The starting design is a helical minibinder of 91 residues that lays its first and third helices against a bacterial mRNA interferase. All structures and binding effects described here come from computation, and none has been measured.

Target: MVRGDIYDARLSPVEGSEQAGTRPVVIVSRDAINHNSPVIVVIPLTDAANVRRVYPNNVPIPSGEGGLTLDSVALAGQVRAIAVTRLVRRRGALPPATMSAIDRALRITLDL

Starting design: GDDDDDEEEEEEEKEMIEIFYQHIKYMKKWRKRFIRLIERVAKIKNKKVRRKMWRGLELILVFMLLFGGSSGDDKVEKMLDKFEEKLRKVE

Helix 3 supplies most of the interface. Its Leu61, Val62, Leu65 and Leu66 cover a hydrophobic patch formed by target Val28, Ile33, Val41, Val79 and Ala81, while binder Phe63 and Phe67 meet target Leu112. Binder Arg55 and Glu58 hydrogen-bond to the target backbone at Gly77, Val79 and Ala81. From helix 1, Ile19 rests on target Val39 and Ala81 through Ala83, and binder Glu15 reaches target Ser12 and Arg86.

With L65M, computed binding goes up. The binder's leucine touches target Ile33 and Val41, whereas methionine lies along Val39, Ile40 and Val41 and hydrogen-bonds through its backbone to target Arg30. Binder Tyr26 also gains target Pro38, though binder Leu61 leaves target Ala81. The flexible, unbranched chain probably follows this strand better. L65M joins the parent sequence, the best design so far, on which each new variant is built.

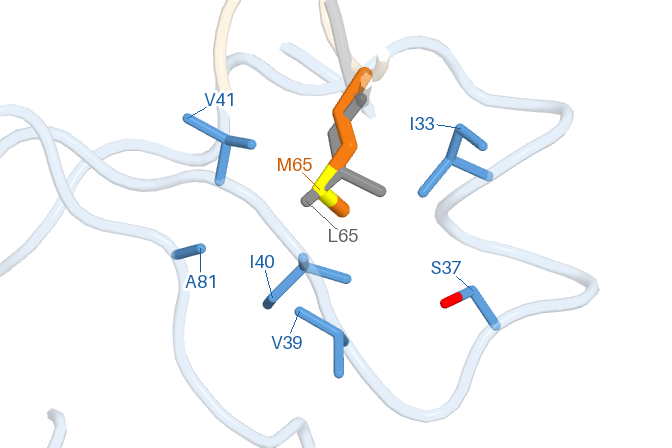
L65M beside target Ile33, Val39, Ile40 and Val41, with the old side chain gray, the new one orange and target residues blue. Throughout, dashed lines are the polar contacts of just the one model drawn; the text follows the consensus of the predictions, so the two can differ.

Q22H is predicted to bind more weakly and is dropped. Gln22 on binder helix 1 only grazes target Pro38, Val39 and Ala83. Histidine settles against Pro38, but binder Tyr26 loses that same proline and binder Ile19 loses target Ala83. The ring seems to make its contact at its neighbors' expense.

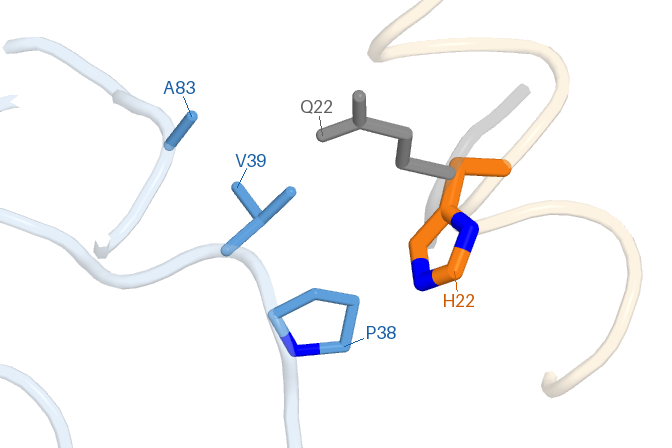
Q22H near target Pro38, Val39 and Ala83.

K75R leaves computed binding about where it was. Both side chains reach from helix 4 to target Leu112, and arginine adds a hydrogen bond to the backbone of target Asp111. Such a bond may gain little over one to water. The parent keeps its lysine.

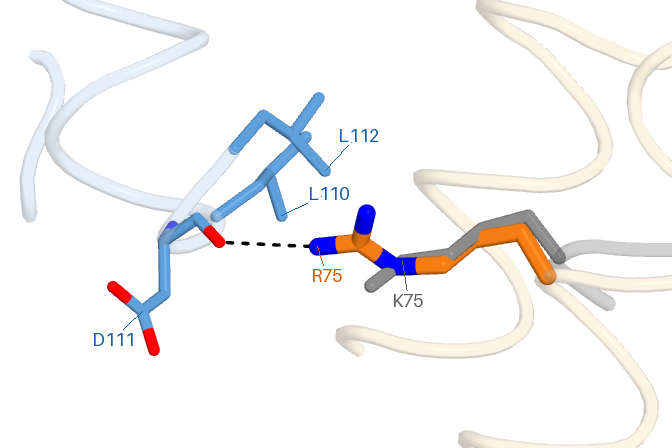
K75R with target Leu110, Asp111 and Leu112.

The modelled interaction gets weaker with E58S. Binder Glu58 forms a salt bridge with target Arg80 and a hydrogen bond to the backbone of target Ala81, and serine appears too short for either. Binder Arg55 also loses its bonds to the target backbone, suggesting that the glutamate helps position this whole polar group. Glu58 stays.

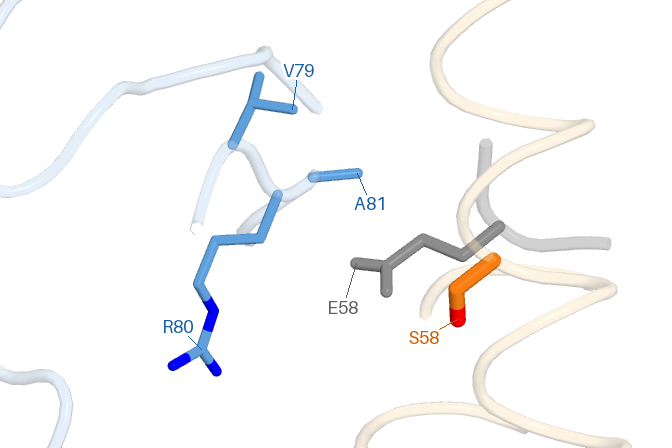
E58S facing target Val79, Arg80 and Ala81.

For E9L+E58T+K75Q, predicted binding is much weaker, and the variant is discarded. Binder position 9, in a loop, has no lasting target contact either way, and Gln75 meets target Leu112 as lysine does. Threonine, like serine, gives up the links to target Arg80 and Ala81. That makes E58T the likeliest cause, although it is not tested alone.

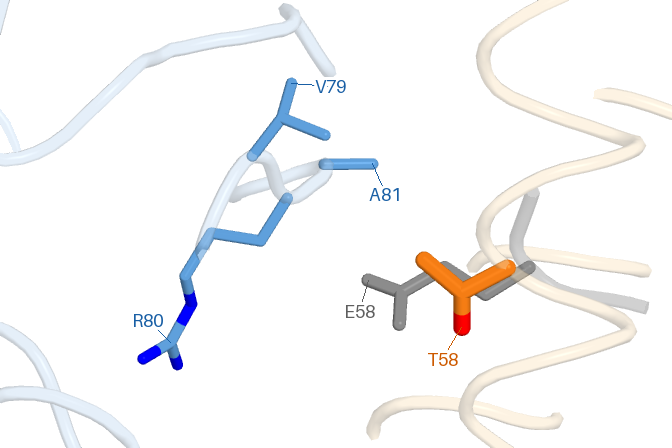
E58T facing target Val79, Arg80 and Ala81.

E7A makes no real difference to predicted binding and is not kept. Neither glutamate nor alanine at this binder loop position engages the target.

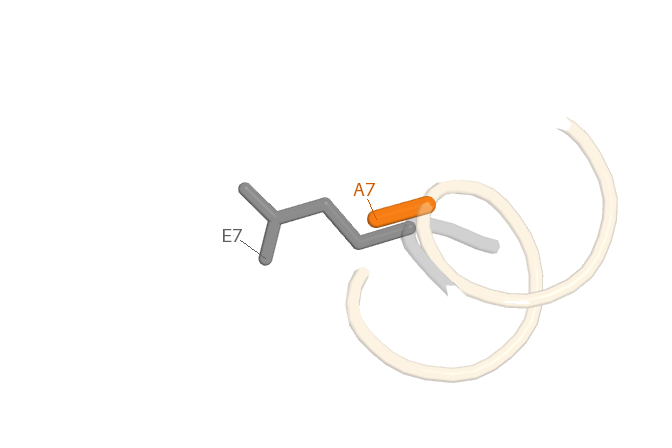
E7A, with no target residue close enough to draw.

M16Q+H23T+R55E is computed to be unfavorable, so the parent stands. Binder Met16 has little contact to lose, but Thr23 only brushes target Val39, where histidine sits firmly. Binder Glu55 loses arginine's hydrogen bonds to the backbone of target Gly77 and Val79, as expected for a carboxylate, which cannot donate to carbonyl oxygens. Binder Ile19 also loses some packing, and any of these losses could contribute.

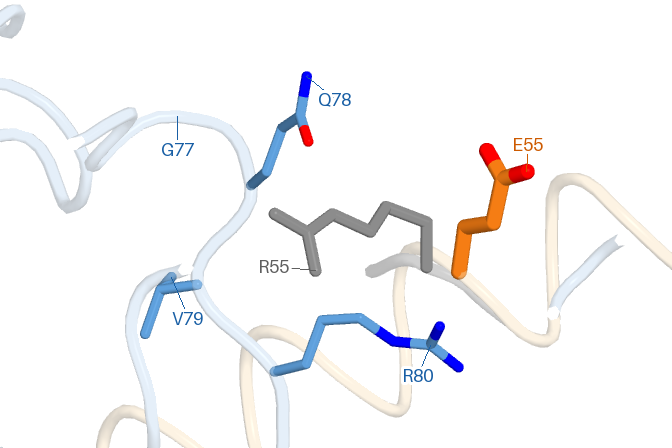
R55E beside target Gly77, Gln78, Val79 and Arg80.

Computed binding goes down sharply for R55E+E58Q+V62E, which is also set aside. The variant cannot be placed reliably on the target, so its contacts are unknown. In the parent, binder Arg55 and Glu58 hold the target backbone, and binder Val62 sits on target Val41 and Val79. Altering both polar anchors while putting a charge on a hydrophobic patch plausibly disrupts the docking of helix 3.

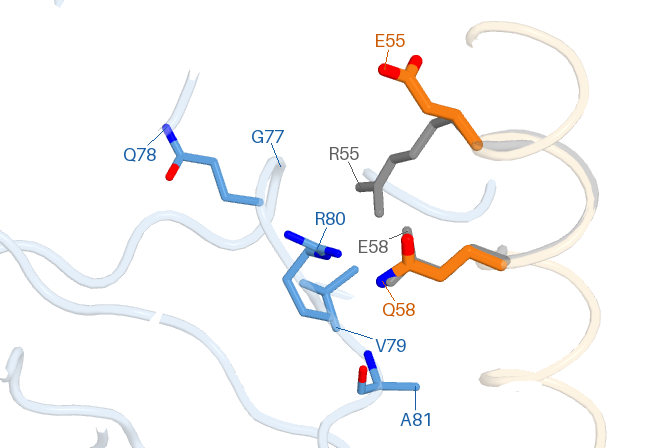
R55E+E58Q laid onto the parent's pose, near target Gly77 through Ala81.

L66V is predicted to bind far more tightly and becomes part of the parent sequence. Valine keeps target Val28 and Val41 while giving up leucine's contact with Leu106. Meanwhile, binder Val62 and Phe63 gain target Leu110, and binder His23 gains target Ile33. A reasonable inference is that leucine is a little too bulky here, and the smaller residue lets the surrounding surfaces close up.

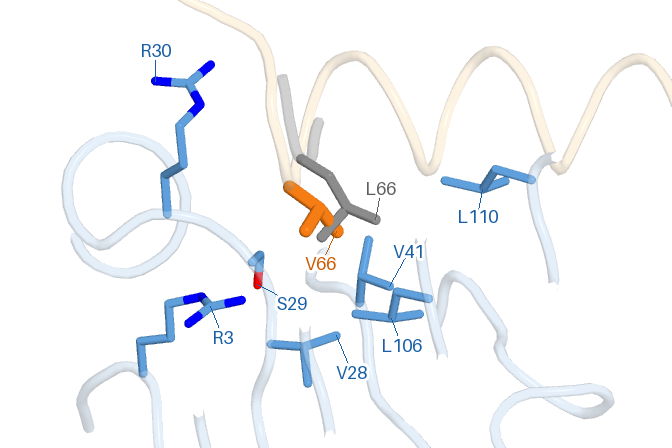
L66V among target Val28, Arg30, Val41, Leu106 and Leu110.

With E15D+R55K+V66A, the modelled interaction gets much weaker, and none of the changes is kept. Each shortens a binder side chain. Asp15 loses the bonds to target Ser12 and Arg86, binder Lys55 fails to reproduce arginine's bonds to the target backbone, and binder Ala66 only skims the pocket around target Val28. Their effects cannot be separated, but preserving charge or hydrophobic character does not preserve these contacts.

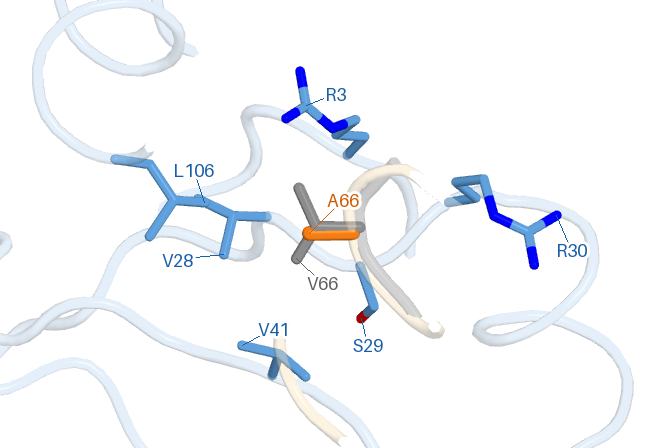
V66A among target Val28, Arg30, Val41 and Leu106.

Predicted binding is essentially unchanged by S71R. This binder loop position makes no stable contact with the target even as a long arginine, and serine remains.

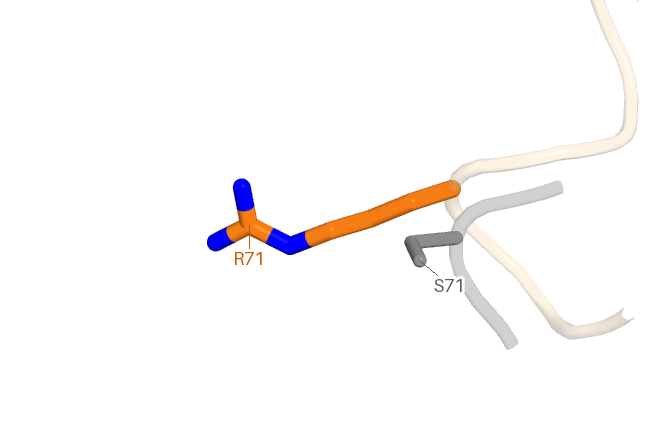
S71R, with no target residue within drawing range.

Q22Y+V66L+F67L is computed to be strongly unfavorable and goes no further. Binder Phe67 spans target Leu106, Arg107, Leu110 and Leu112, whereas leucine retains only Leu112. Binder Tyr22 leans on target Pro38 and, as with histidine there, binder Ile19 loses target Ala83. Reverting binder position 66 undoes a favorable change, and binder His23 loses target Ile33 and Ser37. All three changes may share in the decline.

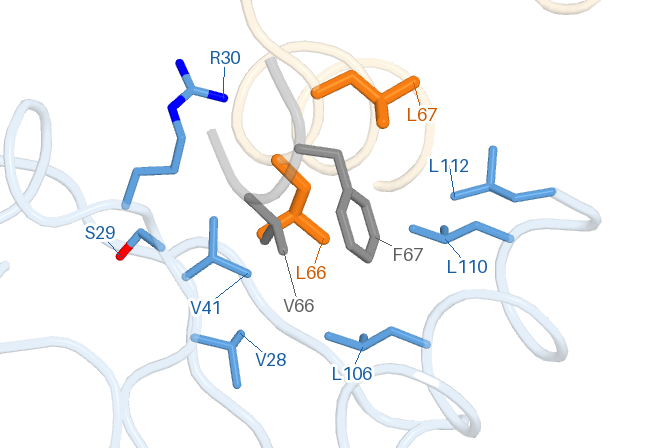
V66L+F67L with target Val28, Val41, Leu106, Leu110 and Leu112.

E15R is computed to be roughly neutral. Binder Glu15 bonds to target Ser12 and Arg86, while arginine instead forms a salt bridge with the target's own Glu15. With both charges available nearby, one pairing apparently substitutes for the other. The parent retains glutamate.

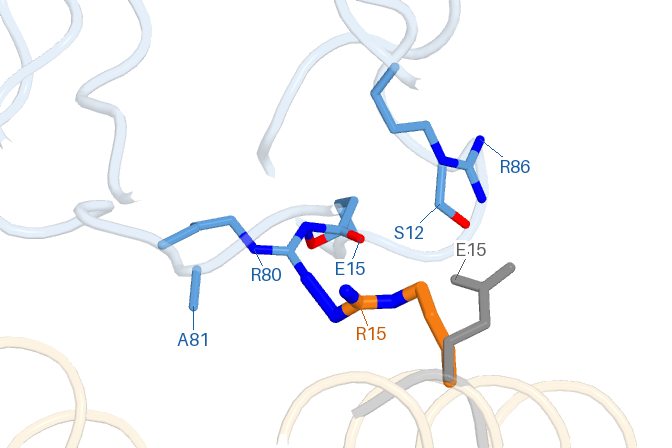
Binder E15R near target Ser12, Glu15 and Arg86.

For E9L+M16L+K75Q, predicted binding is stronger, and all three changes enter the parent sequence. Binder Gln75 rests against target Leu112, which lysine scarcely reaches in this parent. Binder positions 9 and 16 have no persistent target contact before or after, so the contacts explain little and no single change can take the credit. Since E9L and K75Q are tolerated here, the case against E58T in the earlier variant grows, though the parents differ.

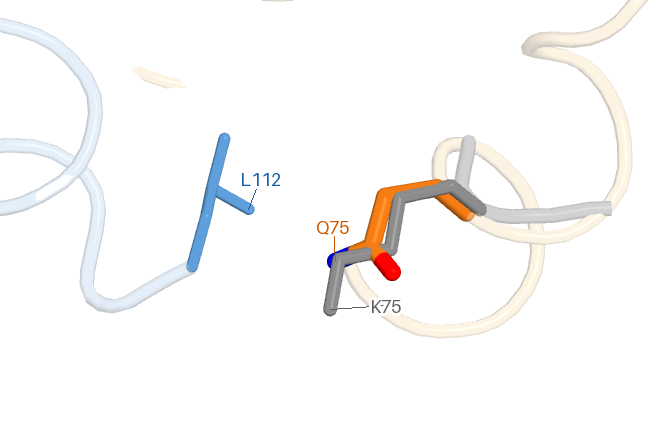
K75Q next to target Leu112.

Computed binding holds level with R36A+V41T+S71R, which is not carried forward. Binder positions 36 and 41 lie on helix 2 and position 71 in a loop, and none engages the target with either side chain.

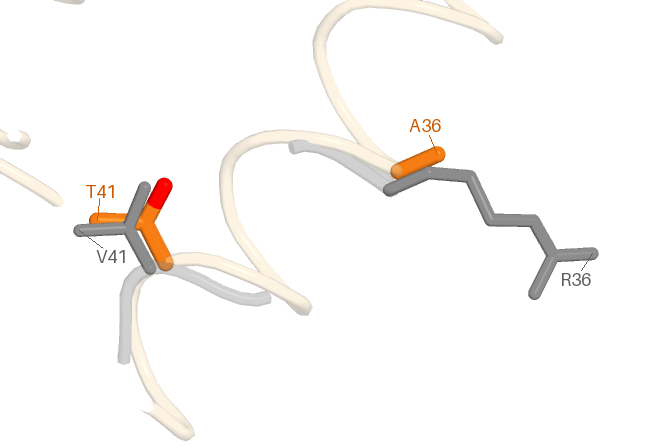
Binder R36A+V41T, with no target residue near enough to show.

S70K is predicted to bind about as well as the parent, which stays in place. The added charge on this binder loop finds no steady partner on the target, and the serine has none either.

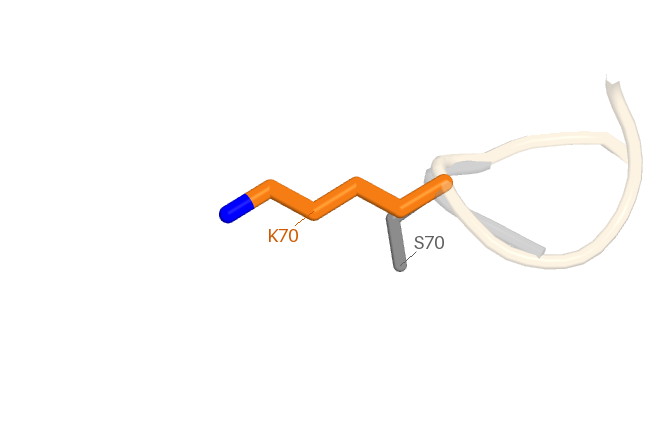
S70K, with no target residue close enough to appear.

E15T+Q22E+V62L is predicted to bind much more weakly and is rejected. Binder Thr15 loses the hydrogen bond to target Ser12, and binder Glu22 hardly meets target Pro38. Binder Leu62 keeps target Val41 and Val79 but trades Leu110 for Arg80 and Ala81, while binder Ile19 comes away from target Val39, Ala81 and Ile82. The larger leucine may crowd helix 1 off its site, although the two changes on that helix could also be responsible.

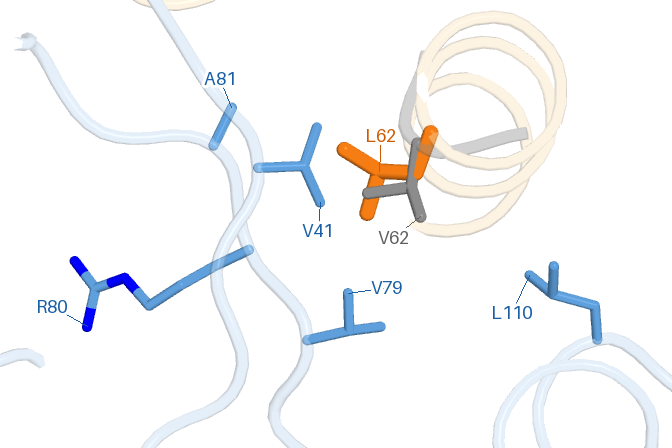
V62L among target Val41, Val79, Arg80, Ala81 and Leu110.

The modelled interaction is about the same with I24L+I35K+S71R, so the parent is retained. These binder positions, on helix 1, helix 2 and a loop, make no sustained target contact in either form.

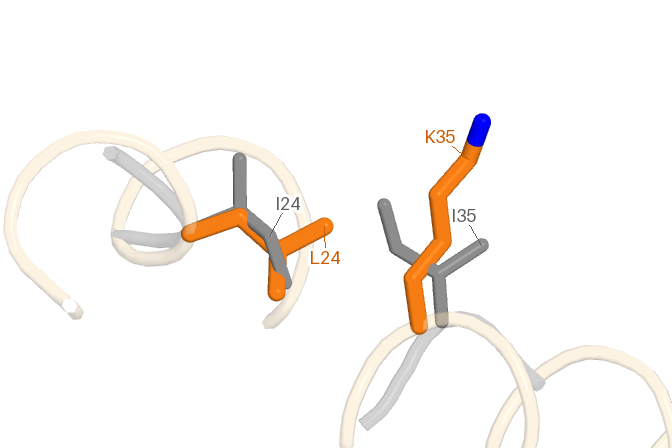
I24L+I35K, with no target residue near enough to draw.

The best design overall is therefore E9L+M16L+L65M+L66V+K75Q. Its predicted binding is far stronger than that of the starting design, and its interface is modelled with confidence.

Final design: GDDDDDEELEEEEKELIEIFYQHIKYMKKWRKRFIRLIERVAKIKNKKVRRKMWRGLELILVFMMVFGGSSGDDQVEKMLDKFEEKLRKVE

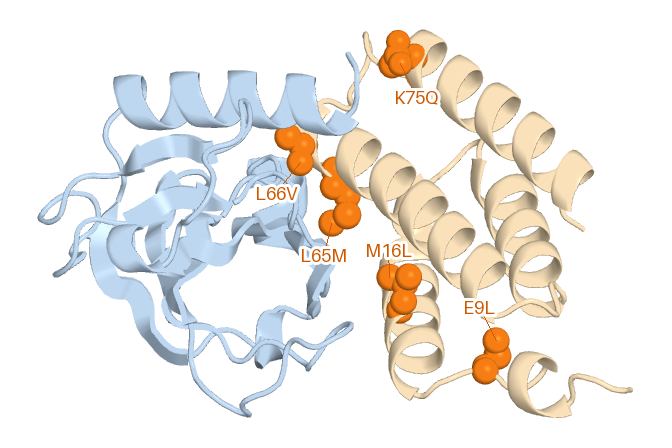
The final complex, with the target pale blue, the binder pale orange and side chains that differ from the start as orange spheres.

Against this target, the predictions favor a closely fitted hydrophobic face on binder helix 3. That means flexible Met65 along target Val39 to Val41, compact valines at binder positions 62 and 66 around target Val41, and aromatic Phe63 and Phe67 over target Leu110 and Leu112. The evidence is clearest at binder positions 65 and 66, where single changes isolate the effect. Beside this face, the predictions favor long polar side chains, binder Arg55 and Glu58, that reach the target backbone between Gly77 and Ala81. Helix 1 completes the interface with Ile19, His23 and Tyr26 around target Pro38 and Val39, and its position 15 accepts either glutamate or arginine.

The models argue against shortening binder Glu58, placing a ring at position 22 or using leucine at 66. Combined variants also cast doubt on alanine at 66, leucine at 67, extra bulk or charge at 62, and replacing Arg55. Changes confined to the binder's loops and helix 2 do little for predicted binding.